Scientist: The target is the bacterial 3-hydroxyacyl-[acyl-carrier-protein] dehydratase FabZ.

Target sequence: MRFYLLDRVEEIQLNEWAKGIKCWSLSDDVFAEHFPGFPIVPGVLQIESMAQLMGILIEHSYKLSYPDAGKAYPLLSIVQKAKFREPIIPGDQCIVTAKLTSLDIMRATGTAEMHVEGKLKAQSDLSFTIMDGNQIPHNPFIQQRDEYYMALNVKNSIKNR

Starting binder: GLTEEETEELLEEAERVGIERSKAFGFTEEEKEAAVQRRKNQVLYLAASGKYTFEEARELVRA

This is the structural model for those sequences.
């Protein structure tokens, strides 16, 4: 399974918030088992979608705010107050939002939400540990992540550059 | 590097920018306080680094 839990990044306001889009399709393999005849997006995939958007927000905000600290690799460390208020189903266009709460050299926290047609479907508080390149050298996952960000057009979605 | 007086001026600038951005985005009071604190954290980092003139640091804080 590819771990691409965002389809688009719509807007990034550095140091503040980000907005993106994720859509699940009925043909996605997860619905074969979650659940037969009753497709519902698993909560863990909703968390990962919100975390990927928050990670993008953190990485670019960090680069702006702490230019001498090196490249940031935000790793999700804590999920708190996760609420899945209503089911998300295939065909829904999810608006994913992330708001930054705290950011320093070593950590970041924020809140994230998913909405469908203006209705709040999911939310969570997320905390990240920020790793630098010296702690994750020679990591092929980093290259794959960078290629994914290019496909999402992240650079052109940034405000406050 | 930044003098103590320049650092205090940048902390005031951080507060002004944080409040302005919070108004533009419709932040709650709690979100505003967090946004201001994030910018003050940045100022303290820039001051401790010893690598920035006042104008360079001010440009970063205002971004």
């Amino acid at each position: 399974m590819r771990f691409y839990l965002l389809d688009r990044v719509e807007e990034i306001q550095l140091n503040e918030w980000a907005k993106g889009i994720k859509c699940w399709s009925l043909s996605d393999d997860v619905f074969a088992e979650h659940f037969p005849g009753f497709p519902i997006v698993p909560g863990v995939l909703q968390i990962e979608s919100m975390a990927q958007l928050m990670g993008i927000l953190i990485e670019h905000s960090y680069k702006l705010s702490y230019p001498d600290a090196g490249k940031a690799y935000p790793l999700l460390s804590i999920v708190q107050k996760a609420k899945f208020r209503e089911p998300i189903i295939p065909g829904d266009q999810c608006i994913v939002t992330a708001k930054l709460t705290s950011l320093d050299i070593m950590r970041a926290t924020g809140t994230a939400e998913m909405h469908v047609e203006g209705k709040l479907k999911a939310q969570s508080d997320l905390s990240f540990t920020i790793m630098d390149g010296n702690q994750i050298p020679h990591n092929p996952f980093i290259q794959q992540r960078d290629e994914y960000y290019m496909a999402l057009n992240v650079k052109n979605s940034i405000k406050n550059r | 590097g930044l003098t103590e007086e320049e650092t205090e001026e940048l902390l005031e600038e951080a507060e002004r920018v944080g409040i302005e951005r919070s108004k533009a985005f419709g932040f709650t009071e709690e979100e505003k306080e967090a946004a201001v604190q994030r910018r003050k954290n940045q100022v303290l980092y820039l001051a401790a680094s010893g690598k920035y003139t006042f104008e360079e640091a001010r440009e970063l804080v205002r971004a």

Colleague: All structures and outcomes here are computed, and none comes from an experiment.

Scientist: The first step is L60->K, in the binder's third helix, where leucine grazes the target's L64 and P67. Does it strengthen or weaken the predicted complex?

Colleague: It weakens it, and no reliable binding pose emerges. Such faint contacts don't explain the loss. The starting design remains our template, the best design so far.

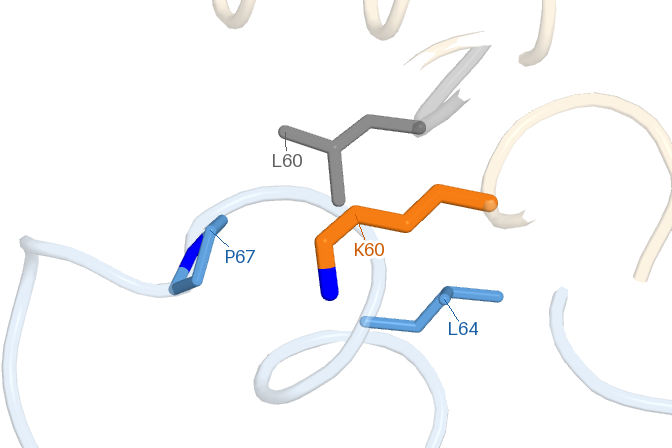
L60->K beside the target's L64 and P67, with the old side chain gray, the new one orange and target residues blue. Throughout, dashed lines are the polar contacts of just the one model drawn; the text goes by what most predictions agree on, which may be fewer bonds.

Scientist: Say what S49->K does to the modelled interaction. This serine in the second helix has no consistent target contact.

Colleague: Nothing notable; the predicted interaction holds. The lysine lies against the target's D68, and the binder's Y45 gains a hydrogen bond to that residue's backbone. These bring no clear advantage, so the template stays.

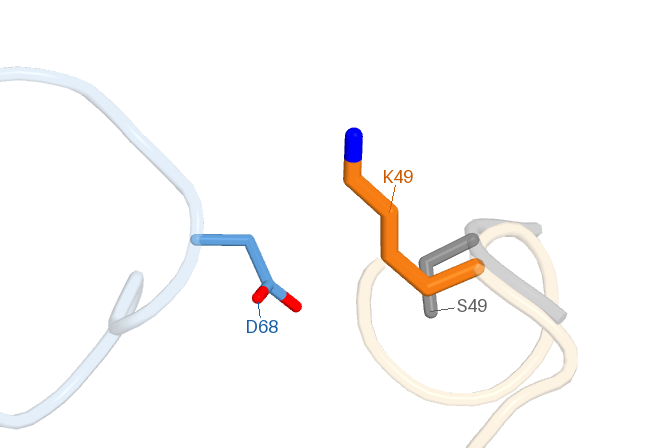
S49->K with the target's D68.

Scientist: R39, in the same helix, forms a salt bridge with the target's E16. Is R39->Y neutral for predicted binding?

Colleague: No, it's detrimental in the model, which can't place the binder with confidence. Tyrosine has no positive charge to pair with glutamate, which probably matters. We keep arginine.

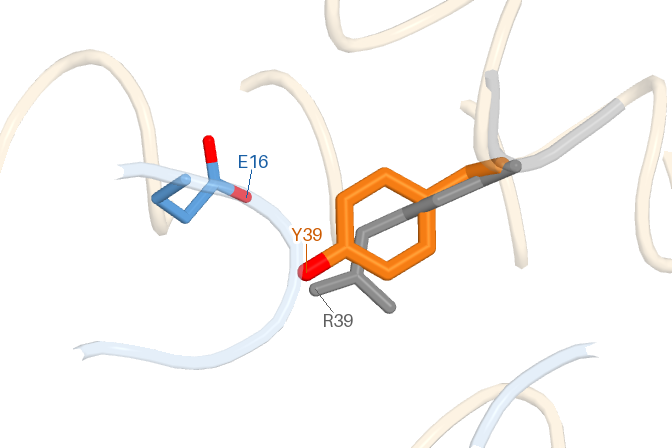
R39->Y laid onto the template's pose, with the target's E16.

Scientist: F25, in the first helix, rests against the target's Q13, E16 and W17. Does F25->R cost us any predicted binding?

Colleague: Yes, binding is expected to suffer, and the pose becomes uncertain. A flexible, charged chain may be a poor substitute for a compact ring beside W17. Phenylalanine stays.

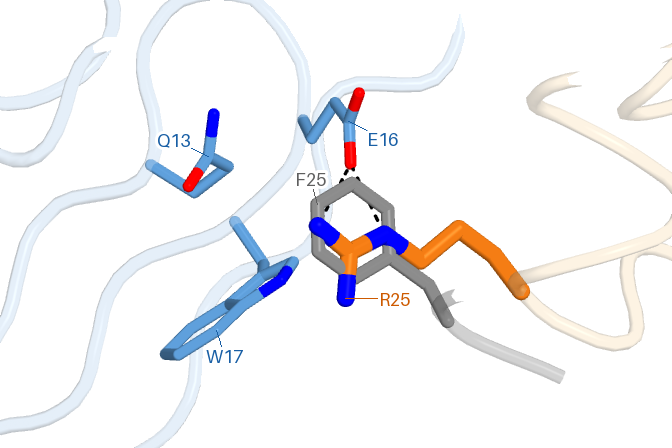
F25->R with the target's Q13, E16 and W17.

Scientist: So if I introduce F25->W against those same residues, does predicted binding go down?

Colleague: Yes, it drops in the model, again without a dependable pose. Being aromatic apparently isn't enough, and the double ring may be too bulky. The template is unchanged.

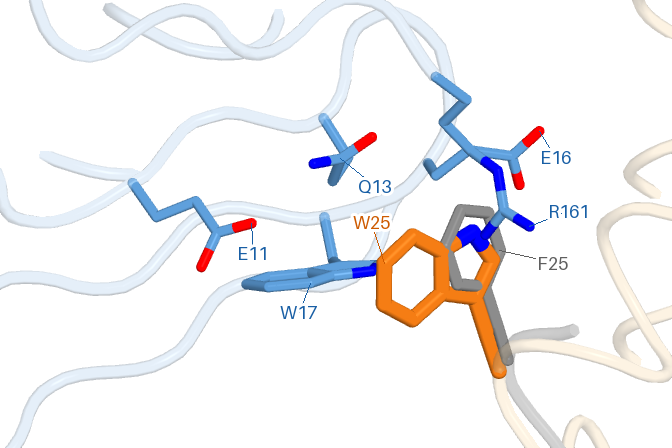
F25->W among the target's E11, Q13, E16, W17 and R161.

Scientist: Next come F27->E, E31->R and Y52->W together. The binder's loop residue F27 leans on the target's E16, its E31 pairs with K99, and its Y52, in another loop, touches and hydrogen-bonds to D68. Tell me plainly whether these help or harm predicted binding.

Colleague: They harm it, leaving no credible pose, and are discarded. Like charges would face each other at the target's E16 and K99, and the tyrosine hydroxyl is gone. Any of these could be responsible.

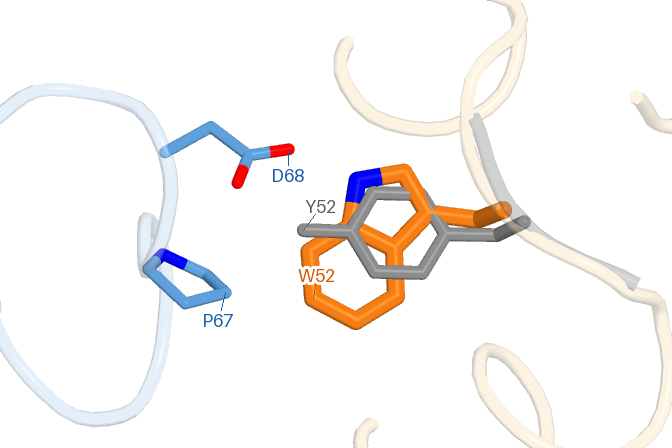
Y52->W laid onto the template's pose, with the target's P67 and D68.

Scientist: Do F25->L, Q42->Y and K51->N strengthen or weaken the modelled complex? F25 sits by the target's Q13, E16 and W17. Q42, in the second helix, touches its S65 and hydrogen-bonds to the backbone there, while loop residue K51 skims its D68.

Colleague: They weaken it, with no settled pose, so none is kept. Losing a ring, enlarging a polar side chain and removing a charge near aspartate are all plausible causes, but this step can't separate them.

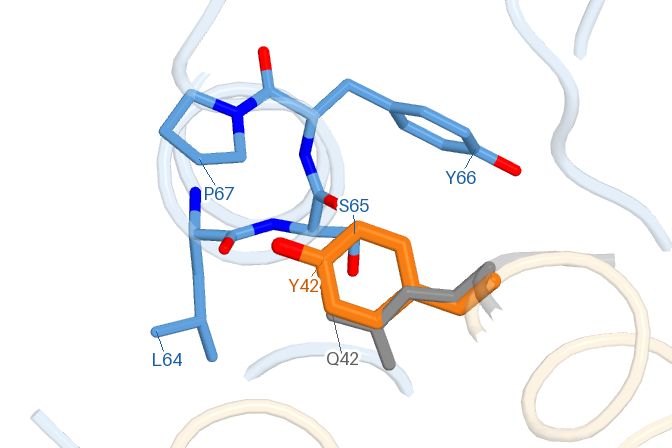
Q42->Y laid onto the template's pose, with the target's L64, S65, Y66 and P67.

Scientist: Say what R38->I, L44->N and L60->K do to the predicted interaction. R38, in the second helix, hydrogen-bonds to the target's backbone at N15, L100 and T101, pairs with E16, and lies along L100 to S102. The binder's L44 has no regular contact, and its L60 grazes the target's L64 and P67.

Colleague: They tighten the predicted interaction, giving a new template. I38 nestles against the target's N15, L100, S102 and L103, while N44 makes no steady contact and K60 only a faint one. The binder's Y45 gains a hydrogen bond to the target's D68 backbone, its Q42 loses the one to S65, and its R21 ends up near the like-charged R161.

Nonpolar packing beside the target's leucines may outweigh arginine's polar bonds, though isoleucine isn't tested alone. L60->K was unfavorable by itself, so its effect may depend on context, or the others may compensate.

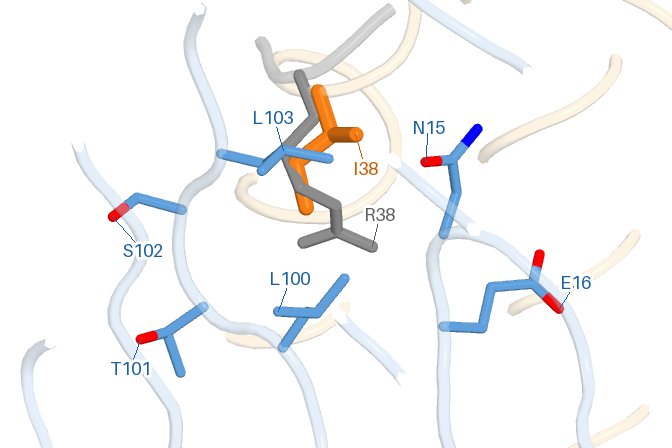
R38->I with the target's N15, E16 and L100 to L103.

Scientist: Are E31->N and R39->Q neutral for predicted binding? These second-helix residues form salt bridges with the target's K99 and E16 respectively, and R39 also lies near its positive R161.

Colleague: No, the prediction is strongly detrimental, with no trustworthy pose. Neutral amides can hydrogen-bond but can't supply the charge attraction, which likely counts for more than easing repulsion from R161. We keep both originals.

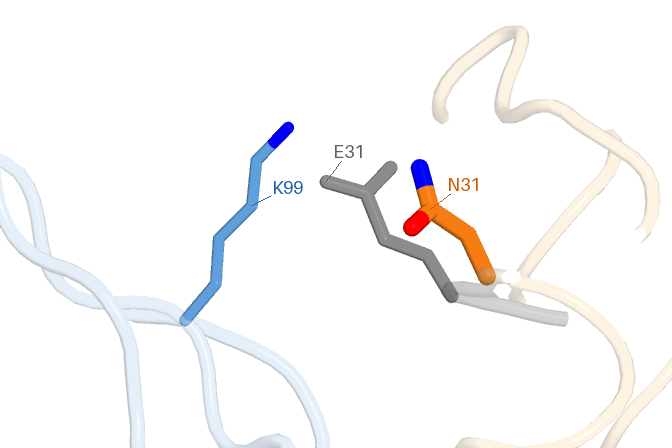
E31->N laid onto the template's pose, with the target's K99.

Scientist: Does F25->H cost any predicted binding? The phenylalanine still contacts the target's Q13, E16 and W17.

Colleague: No cost; modelled binding holds about level. Histidine sits against the target's Q13 and W17 and hydrogen-bonds to E16 and W17. Given the arginine and tryptophan results, this site seems to suit a modest, flat ring. With no clear gain, the template keeps phenylalanine.

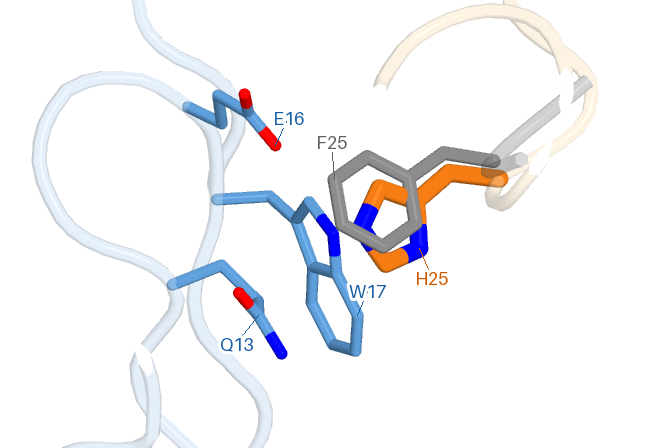
F25->H with the target's Q13, E16 and W17.

Scientist: G18, in the first helix, has no lasting target contact. If I introduce G18->A, does predicted binding go down?

Colleague: No, it goes up in the model, and alanine joins the template. It just brushes the target's E16, while the binder's R21 now meets N160 and is no longer close to R161. Alanine favors helices more than glycine does, so it may work by steadying this one.

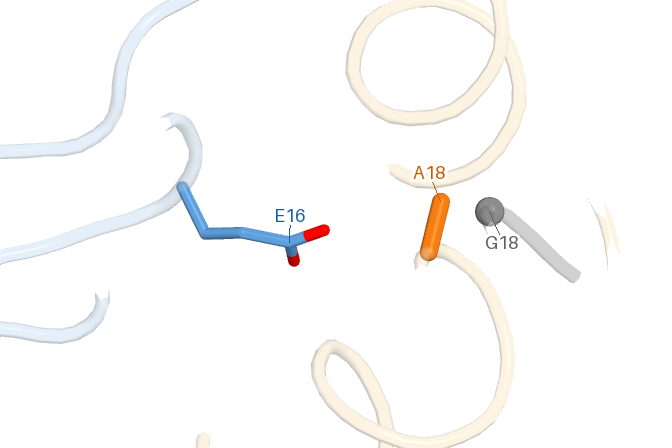
G18->A with the target's E16.

Scientist: Tell me plainly whether A18->H, S22->I and N41->M help or harm modelled binding. In the first helix, A18 brushes the target's E16 and S22 has no steady contact. In the second, N41 hydrogen-bonds to the target's L103 backbone.

Colleague: They harm it greatly in the prediction, and no convincing pose remains. Methionine can't replace that hydrogen bond, and the larger residues may crowd the first helix. The blame can't be divided, and the template stays.

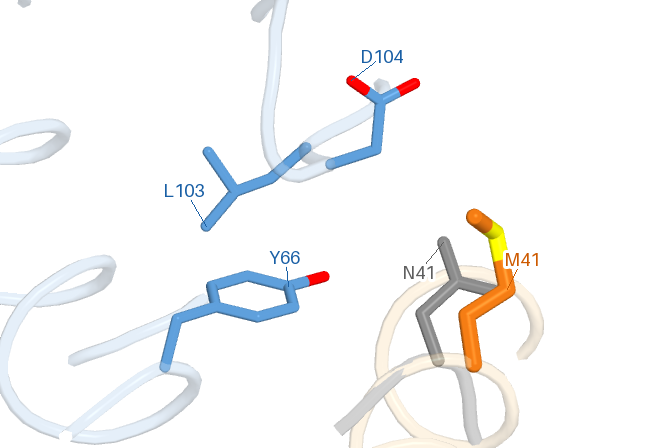
N41->M laid onto the template's pose, with the target's Y66, L103 and D104.

Scientist: Do A18->M, F27->R and N41->I strengthen or weaken the predicted complex? A18 and N41 have those same contacts, and F27 now lies against the target's E16, W17 and K99.

Colleague: They weaken it sharply, with the pose unresolved, and are dropped. Like the previous step, this enlarges position 18 and removes N41's amide, making both suspects. It would also put arginine near the target's positive K99.

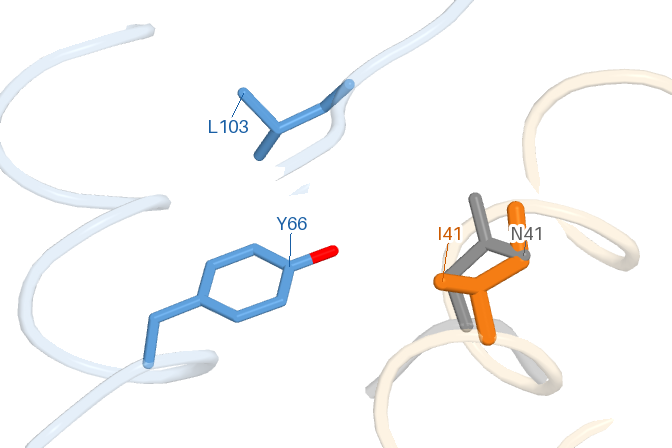
N41->I laid onto the template's pose, with the target's Y66 and L103.

Scientist: Say what S49->K does to the predicted interaction on this template, where serine lightly touches the target's D68.

Colleague: It tightens the modelled interaction and is carried forward. K49 lies against the target's D68, and the binder's K51 stops packing there. The binder's R21 trades its contact with the target's N160 for a backbone hydrogen bond with W17. Positive charge near aspartate plausibly helps, but this replacement was neutral earlier, so the benefit seems to depend on the surrounding design.

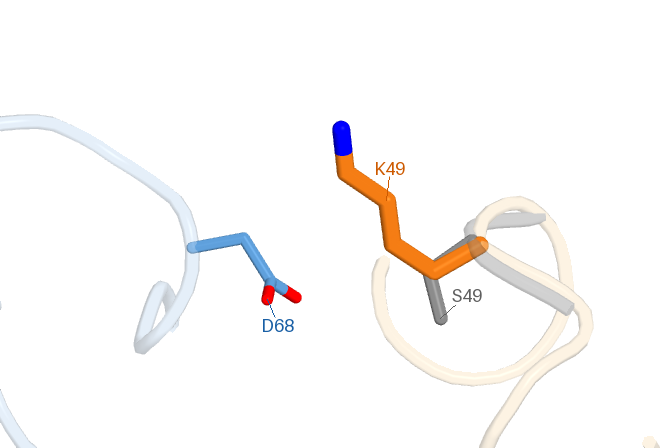
S49->K with the target's D68.

Scientist: Are K32->M and V36->I neutral for predicted binding? Both positions are in the second helix, with no stable target contact.

Colleague: No, they're predicted to be beneficial, and both enter the template. Neither new residue engages the target, though the binder's R21 regains contact with the target's N160. Better packing within the binder is possible, but the contacts don't explain the gain.

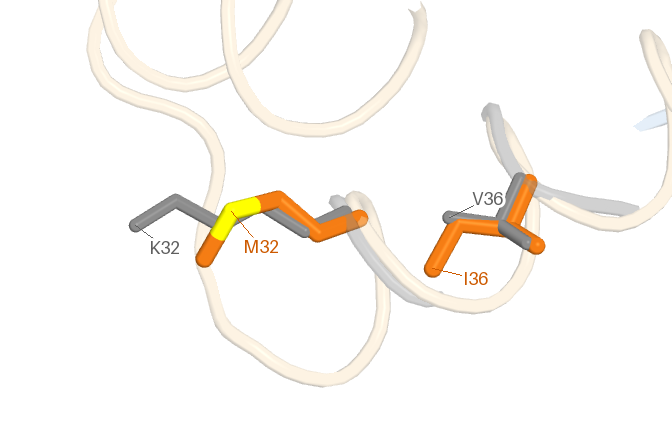
K32->M and V36->I, with no target residue close enough to be drawn.

Scientist: Loop residue K51 now forms a salt bridge with the target's D68. Does K51->L cost any predicted binding?

Colleague: Yes, much of the predicted binding is lost. Leucine hardly reaches D68. Elsewhere, the binder's R21 loses its hydrogen bond with the target's W17, its F25 leaves T97, and its I38 leaves T101. The charge pair may help seat the whole binder, and lysine stays.

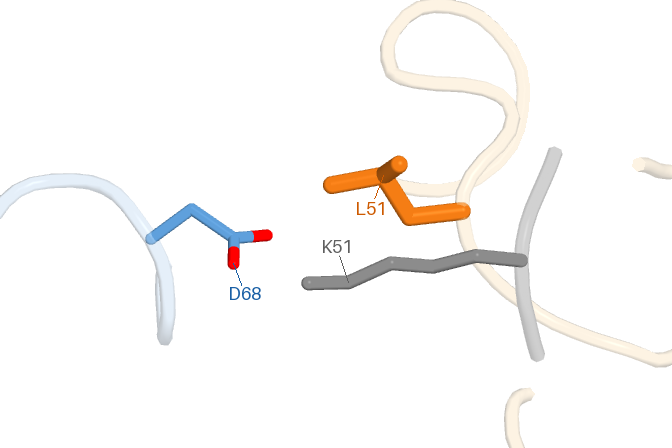
K51->L with the target's D68.

Scientist: If I introduce G26->V, Q42->A and R62->Y, does predicted binding go down? The backbone of loop residue G26 hydrogen-bonds to the target's K99, Q42 touches its S65, and R62, in the third helix, skims its N160.

Colleague: Yes, it drops steeply in the model, with no reliable pose. Valine may not accept the loop shape glycine allows, and alanine offers S65 less surface. No single cause is isolated, and we keep the template.

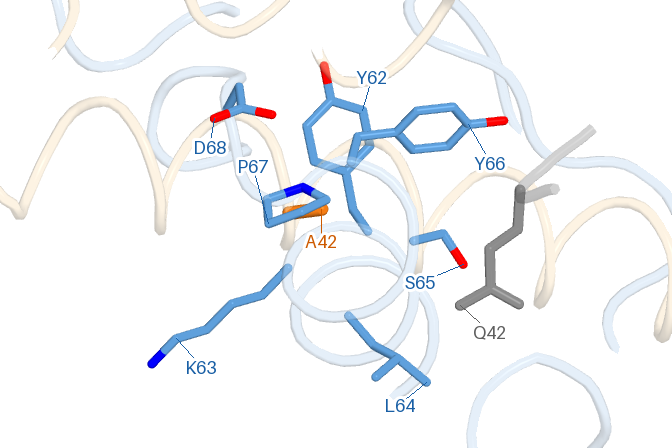
Q42->A laid onto the template's pose, with the target's residues Y62 to D68.

Scientist: Tell me plainly whether R21->L helps or harms predicted binding. This first-helix arginine contacts the target's Q13, E16 and N160, and has a backbone hydrogen bond with W17.

Colleague: It harms predicted binding severely. Leucine still touches the target's Q13 and E16 and adds R161, but loses N160 and the bond with W17. The binder's E20 and R62 form new polar links to the target's R161, and its S22 to E16, evidently without compensating. Arginine's reach and charge probably suit this polar patch better, so it stays.

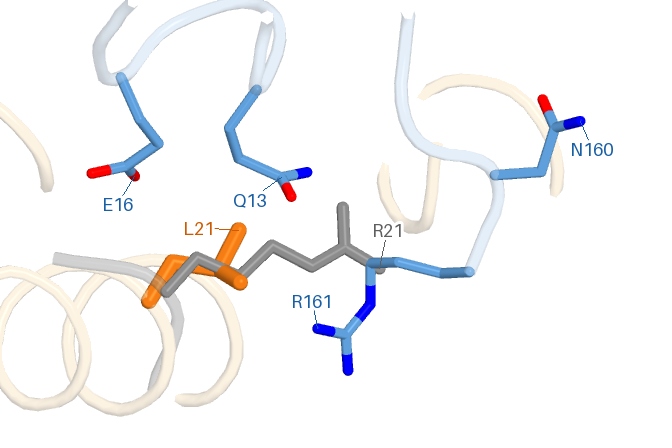
R21->L with the target's Q13, E16, N160 and R161.

Scientist: Which design is best overall?

Colleague: The template carrying G18->A, K32->M, V36->I, R38->I, L44->N, S49->K and L60->K. It is predicted to bind far better than the start, with a confidently modelled interface.

Final binder: GLTEEETEELLEEAERVAIERSKAFGFTEEEMEAAIQIRKNQVNYLAAKGKYTFEEAREKVRA

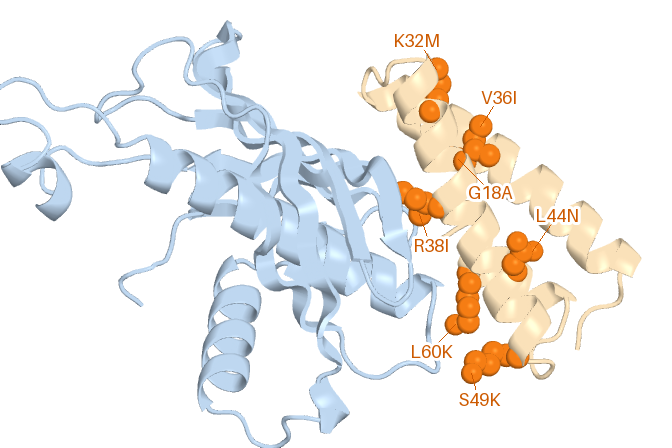
The whole final complex, with the target pale blue, the binder pale orange and side chains that differ from the start as orange spheres.

Scientist: What does this target want from a binder?

Colleague: The predictions favor matched charges around a packed center. The binder's R39 and E31 pair with the target's E16 and K99, while its K49, K51 and Y52 gather around D68. Near the target's W17, they favor arginine at binder position 21 and phenylalanine at 25, where histidine is also tolerated. Alanine beats glycine at 18, and lysine at 49 helps only in the later design.

Some preferences rest on grouped replacements and are less certain: the binder's G26 and F27 beside the target's K99, its I38 and N41 along L100 to L103, and its Q42 at S65. The binder's Y45 also contacts the target's Y66 to A69 but is never varied.

The predictions argue against removing the charges at binder positions 21, 39 and 51, against arginine or tryptophan at 25, and more tentatively against changing E31 or adding bulk at 18.